Mutating a minibinder against an HD/PDEase domain

The starting design was a 94-residue minibinder that laid a four-stranded sheet against helices and loops of its target, an HD/PDEase domain-containing protein from the Parcubacteria group.

Target sequence: MVALKLAKYNFPDTIIAAALTHDVLEDTDFGEEKLKEQLGSEVLEIVKAVTNDDSLPWEEKKKKYVETVRNGSDGAKAVAVADKIHNLESLMIAHAEQGPELWKKFNRGKEQKLWFENEVLKMFKQTWQHPLVDEYEGLLEQEKKLD

Starting binder sequence: SVRIRRVGGNRVIMLVIERKNGKIIIRAFARDSNGKVGYEEISVSSNASEEEVREALQKMLDALKKVFPDKPELIEKLEEAMKEAEKEVLEMIN

The two are predicted to dock like this:
């Protein structure tokens, strides 16, 4: 879980709260105003930084995500990398069960997924020194080897 | 809703309750004075009965209590948080 991974690294409670709510702006009626009211501006800015702009075509959406996190706080980077790690851990489990059929779930396939994930890794390496970046890199190397 | 309850001595409870895809999802995070953490997530149907809501939250509470067996003050606050969560979830259903 994203929140638990960040708690392991002793991130502040505001960052843990952001991790618990990192996807609320994607899938709910929760809204920015309510999130700011309940958790404050720092949490809102982190959650916004890690929320895709679904109004954009796929490649533009992913490029915007990378640049928003690049310009975000260390808290935004922490939430972003922990979310990516969780997604890759879930992917490894799914691939062990489904094999190569897994890639049919991704509209753009394995190659475009890897392109985005490598762009995220490059951004982290340029902007942030943290053990979670090494963990993410290791998982990406494993993903590359999957058939 | 999102709630943070600070219990003192580095102890905290965070509770997230949201409606998503015909369900109500409850996430609970807790940390004790030693930094040990517990996390539980459950969901109930938006059409769940009062009894189903209570049973789900009791399971969540029981799981969190297993993480913190020797922390009576934190457990008391977890029990209070689950009662508040029950009221909020029932309002969302009604």
């Amino acid at each position: 879980m994203v929140a638990l991974k960040l708690a392991k690294y002793n991130f502040p409670d505001t960052i843990i709260a952001a991790a618990l709510t990192h996807d609320v702006l994607e899938d709910t009626d929760f809204g920015e105003e309510k999130l700011k009211e309940q958790l404050g501006s720092e949490v809102l800015e982190i959650v916004k930084a890690v929320t895709n702009d679904d109004s954009l075509p796929w490649e533009e959406k992913k490029k915007k995500y990378v640049e928003t996190v690049r310009n975000g706080s260390d808290g935004a980077k922490a939430v972003a990398v922990a979310d990516k790690i969780h997604n890759l851990e879930s992917l490894m489990i799914a691939h062990a069960e489904q094999g190569p059929e897994l890639w049919k779930k991704f509209n753009r396939g394995k190659e475009q997924k890897l392109w985005f994930e490598n762009e995220v890794l490059k951004m982290f390496k340029q902007t942030w020194q943290h053990p979670l970046v090494d963990e993410y890199e290791g998982l990406l190397e494993q993903e590359k080897k999957l058939d | 809703s999102v709630r943070i309850r600070r219990v003192g001595g580095n102890r905290v409870i965070m509770l997230v309750i949201e409606r998503k895809n015909g369900k109500i999802i409850i996430r609970a995070f807790a940390r004790d004075s030693n930094g040990k953490v517990g996390y539980e997530e459950i969901s109930v149907s938006s059409n769940a009965s009062e009894e189903e809501v209570r049973e789900a939250l009791q399971k969540m509470l029981d799981a969190l209590k297993k993480v913190f067996p020797d922390k009576p003050e934190l457990i008391e606050k977890l029990e209070e948080a689950m009662k508040e969560a029950e009221k909020e979830v029932l309002e969302m259903i009604n």

All structures and outcomes here were computed rather than measured, and real binding may differ.

The binder's V2 and I4, on strand 1, rested against target L39, with V2 also reaching T21 and F30. Binder M14, V16, F29, V37 and Y39 covered a largely nonpolar surface that included target L4, A7, I16 and L20. Salt bridges joined binder R6 and R31 to target D13, and binder K20 and R27 to target D23, which also lay near binder E18. This design served as the initial baseline against which mutations were compared.

The first design combined K20L on strand 2 with F29M on strand 3, and predicted affinity fell sharply. Leucine could not keep the salt bridge to target D23, while methionine retained target I16 and L20 but no longer reached A7. Binder V2 also shifted toward target V24, losing T21, L39 and a hydrogen bond with Q38. The disturbance thus spread beyond the mutated sites, and neither mutation could be blamed alone.

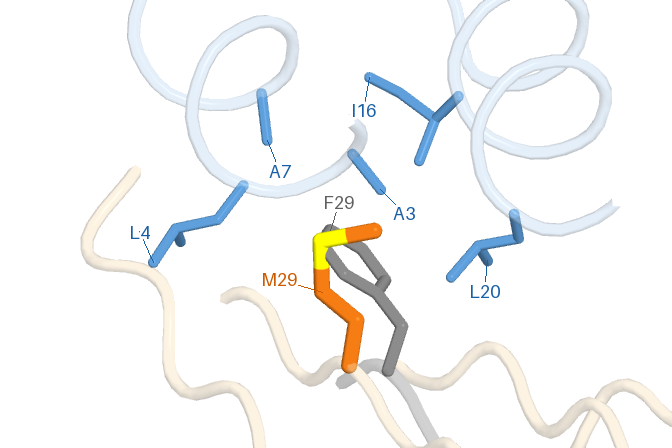
F29M with target A3, L4, A7, I16 and L20, showing the old side chain in gray, the new one in orange and target residues in blue. The close-ups each come from a single predicted structure, whose polar contacts are dashed; some don't hold up in repeat predictions, and the text doesn't count them.

With L15I on strand 2 and V37P on strand 4, predicted binding was improved. Position 15 made no lasting contact with the target in either form, and proline lay against target L4 and A7 just as valine had. The contacts therefore did not explain the gain, though proline's restriction of the backbone may have contributed. Both mutations entered the baseline.

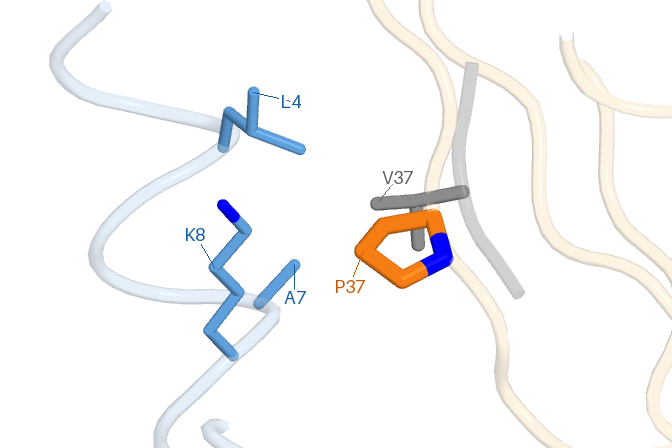
V37P with target L4, A7 and K8.

V7L on strand 1 and E18R on strand 2 were together computed to be favorable. Residue 7 stayed off the interface. At position 18, glutamate had placed a negative charge beside target D23, whereas arginine formed salt bridges with D23 and D27, hydrogen-bonded to the D23 backbone and lay along V24 and F30. Binder R19 now met target D29, while binder K20 lost its bridge to D23. Relief of charge repulsion was a plausible cause, although E18R was not tested alone. Both mutations were carried forward.

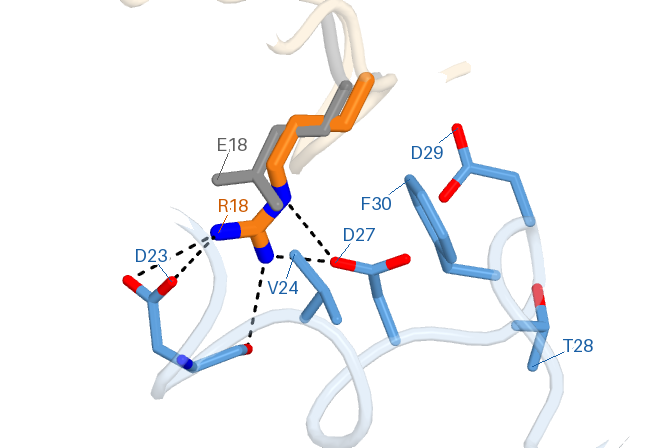
E18R with target D23, V24, D27, T28, D29 and F30.

The same position then changed again, with R18F, and predicted affinity rose. Phenylalanine gave up the arginine's salt bridges and settled against target V24 and T28. Next to it, binder R19 gained a backbone-to-backbone hydrogen bond with target D29, and binder K20 came to rest on T28. Position 18 evidently did not need a positive charge, despite the acidic surroundings. A nonpolar ring may have seated strand 2 better against this loop. This design became the baseline.

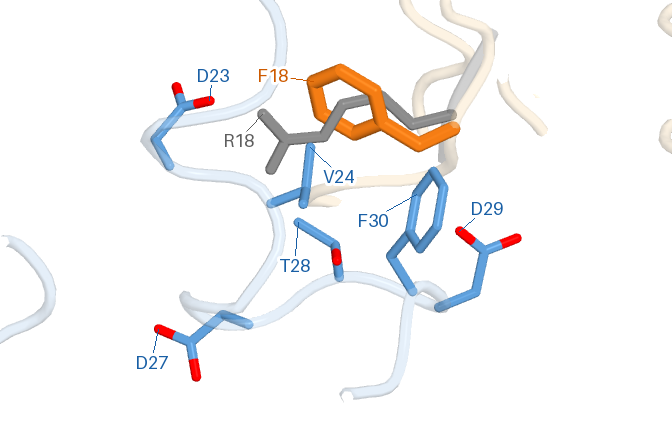
R18F with target D23, V24, D27, T28, D29 and F30.

Pairing R6M on strand 1 with F18Y was predicted to be damaging. Residue 6 only grazed target D13, before and after. Tyrosine kept target V24 and T28 and added F30, but binder V16 lost target L20, and binder R19 lost its salt bridge to D29. The hydroxyl may have displaced the strand, or losing a positive charge near D13 may have mattered. The baseline kept R6 and F18.

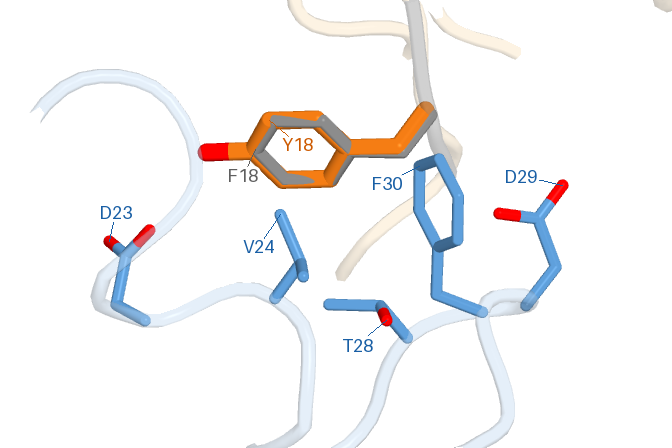
F18Y with target D23, V24, T28, D29 and F30.

K20H left predicted binding essentially unchanged. Lysine had leaned on target T28, and histidine did so too, while also contacting D27 and hydrogen-bonding to its backbone. A new hydrogen bond need not bring a net gain, since it often replaces one made with water. The mutation was not retained.

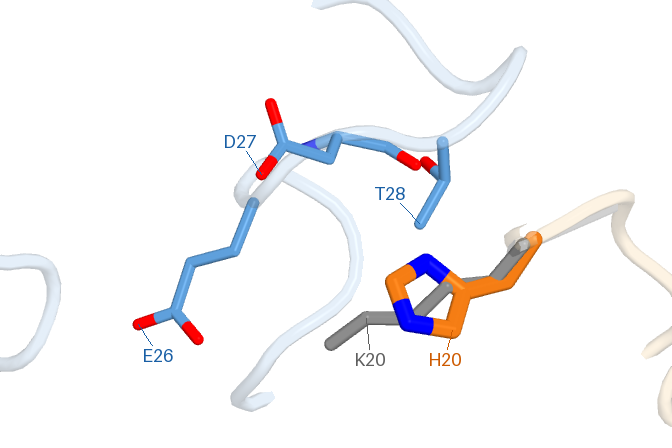
K20H with target E26, D27 and T28.

V2A together with K20F was predicted to be tolerated, with no clear gain. Alanine preserved the contacts with target F30 and L39 and the backbone hydrogen bond with Q38, while phenylalanine lay against target D27 and T28. A small side chain seemed sufficient at position 2, and position 20 seemed not to need its charge in this baseline, which stayed as it was.

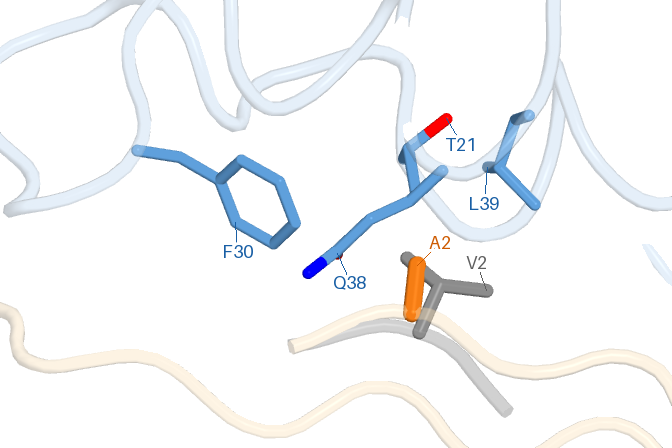
V2A with target T21, F30, Q38 and L39.

For R19T, on strand 2, predicted affinity held level. Threonine exchanged the salt bridge to target D29 for a hydrogen bond and kept the backbone hydrogen bonding to that residue. Because the main chain supplied much of this interaction, a shorter, neutral side chain could apparently serve. The baseline retained arginine.

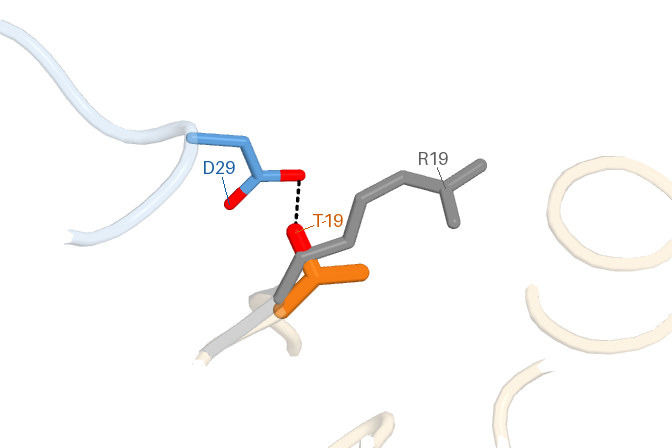
R19T with target D29.

R19N was computed to be neutral. Asparagine stayed against target D29 and preserved the backbone hydrogen bonds, with neither arginine's salt bridge nor threonine's added hydrogen bond. This strengthened the inference that the backbone mattered more here than the side chain. Asparagine was not adopted.

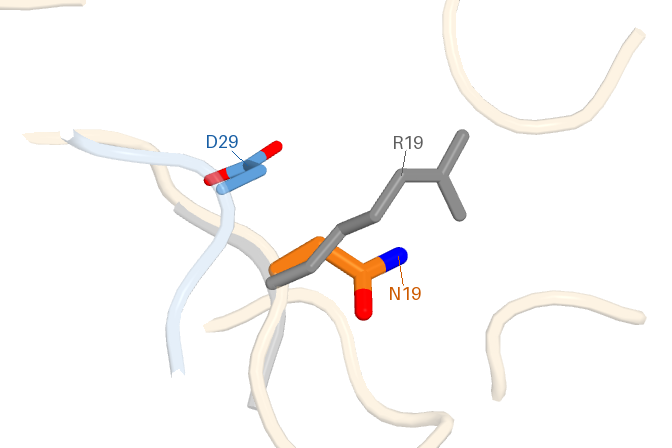
R19N with target D29.

When R19Y was combined with Y39P on strand 4, predicted binding was reduced. Tyrosine at 19 contacted target D29 much as asparagine had. Proline at 39 kept target M1 and L4 but fell short of L20, and it also lacked the amide hydrogen that strands use for pairing. Given the earlier tolerance at 19, Y39P was the likelier cause, though it was not isolated. Both mutations were dropped.

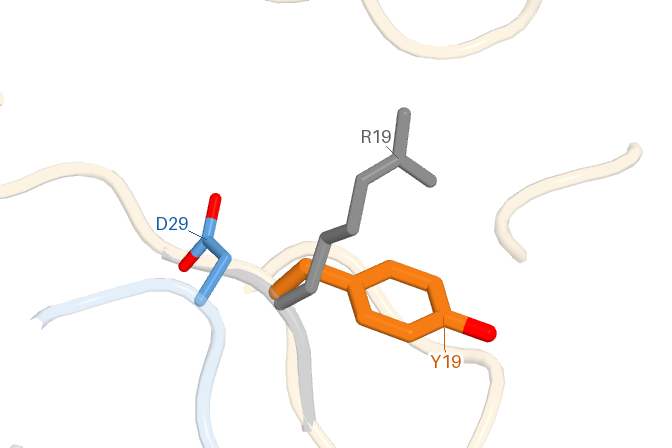
R19Y with target D29.

N21R, in a binder loop, and I93L, in helix 2, made little difference to predicted affinity. Asparagine had only brushed target D27, whereas arginine formed a salt bridge with it, and binder K20 also reached D27. Meanwhile binder R19 lost its bridge to D29, so one ion pair may simply have replaced another. Residue 93 had no persistent target contact either way. The baseline stood.

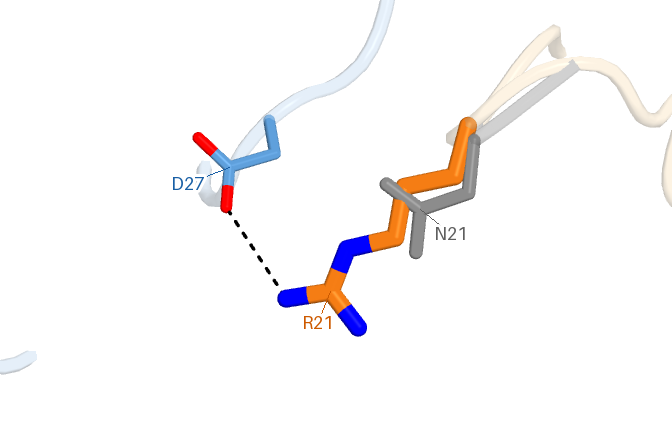
N21R with target D27.

M92L, in helix 2, was predicted to be tolerated without benefit. Methionine had made glancing contact with target D29, and leucine lost it. So marginal a contact probably contributed little, and the baseline kept methionine.

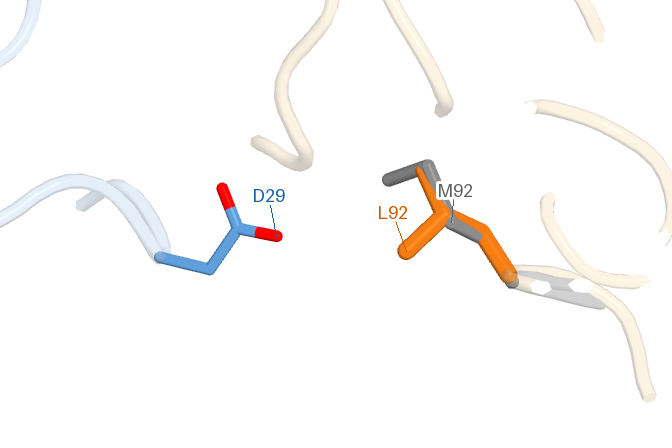
M92L with target D29.

The pair M14S on strand 2 and R27K on strand 3 was computed to be unfavorable. Methionine had stretched across target D13, I16, A17 and L20, while serine only skimmed L20. Lysine reproduced arginine's salt bridge to target D23 and its hydrogen bond to the L20 backbone. New contacts from binder R11, K20 and F29 to target D13, E26 and A3, respectively, did not compensate. Lost nonpolar coverage at 14 was the more probable explanation, and neither mutation was kept.

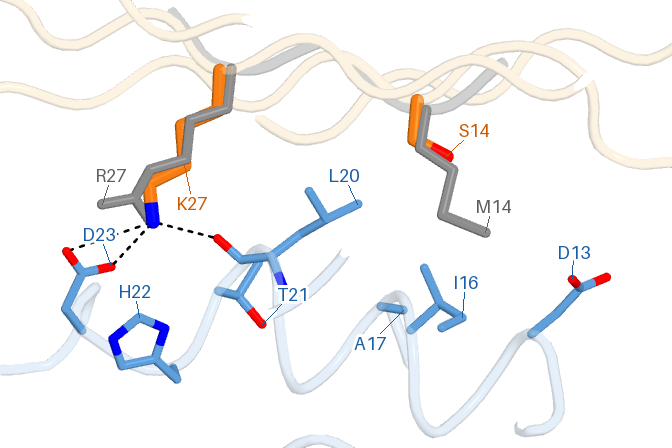
R27K and M14S with target D13, I16, A17, L20, T21, H22 and D23.

Predicted affinity fell steeply with V2H and I4Y, both on strand 1. Histidine touched target Q38 and L39 but lost F30 and the backbone hydrogen bond with Q38. Tyrosine kept target L39 and extended to A17. Since valine and alanine had both fitted at position 2, these bulkier, more polar rings may have pushed the strand out of place. The pair was discarded.

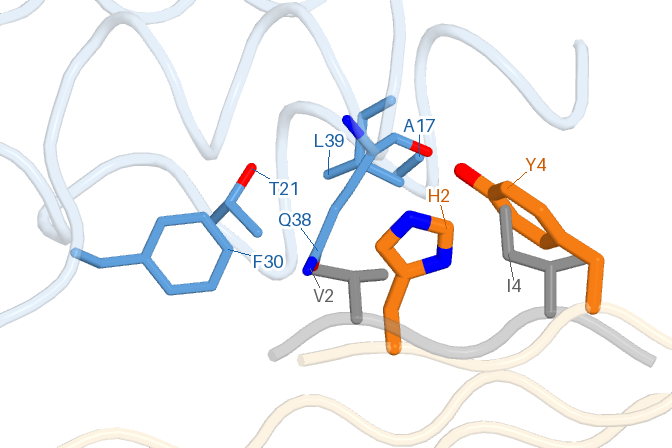
V2H and I4Y with target A17, T21, F30, Q38 and L39.

With R6K, predicted binding was about the same. Lysine preserved the positive charge and, like arginine, lay only at the fringe of target D13, so the interface had little reason to respond. The baseline was unaltered.

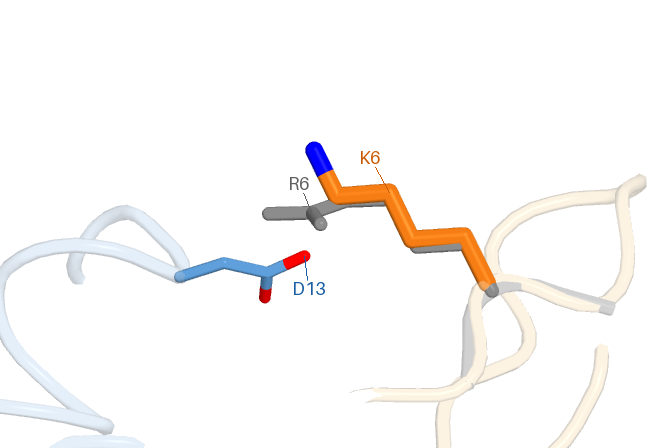
R6K with target D13.

The best design overall was the one that introduced R18F. It differed from the start by V7L, L15I, E18F and V37P, its interface was modelled with confidence, and its predicted binding was greatly improved.

Final binder sequence: SVRIRRLGGNRVIMIVIFRKNGKIIIRAFARDSNGKPGYEEISVSSNASEEEVREALQKMLDALKKVFPDKPELIEKLEEAMKEAEKEVLEMIN

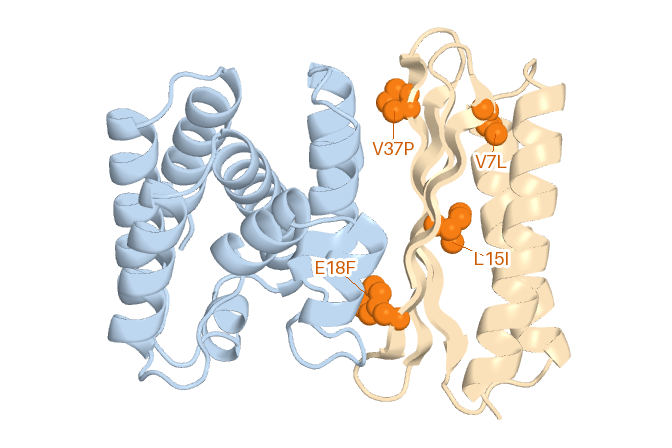
The final complex, with the target in pale blue, the binder in pale orange and side chains that differ from the start as orange spheres.

The predictions favored broad nonpolar coverage of target L4, A7, I16 and L20, supplied by binder M14, V16, F29, P37 and Y39, with binder R27 and R31 pairing with target D23 and D13. Near target L39, they favored compact aliphatic residues at binder positions 2 and 4. At binder position 18, phenylalanine against target V24 and T28 did best, beside a residue 19 whose backbone bonded to target D29. Side chains at 19 and 20 could vary, and extra polar contacts at that edge brought no predicted gain. The features to avoid, all inferred from paired mutations, were an acid at 18, bulky polar rings at 2 and 4, and side chains at 14, 29 or 39 that covered less of the target's nonpolar surface.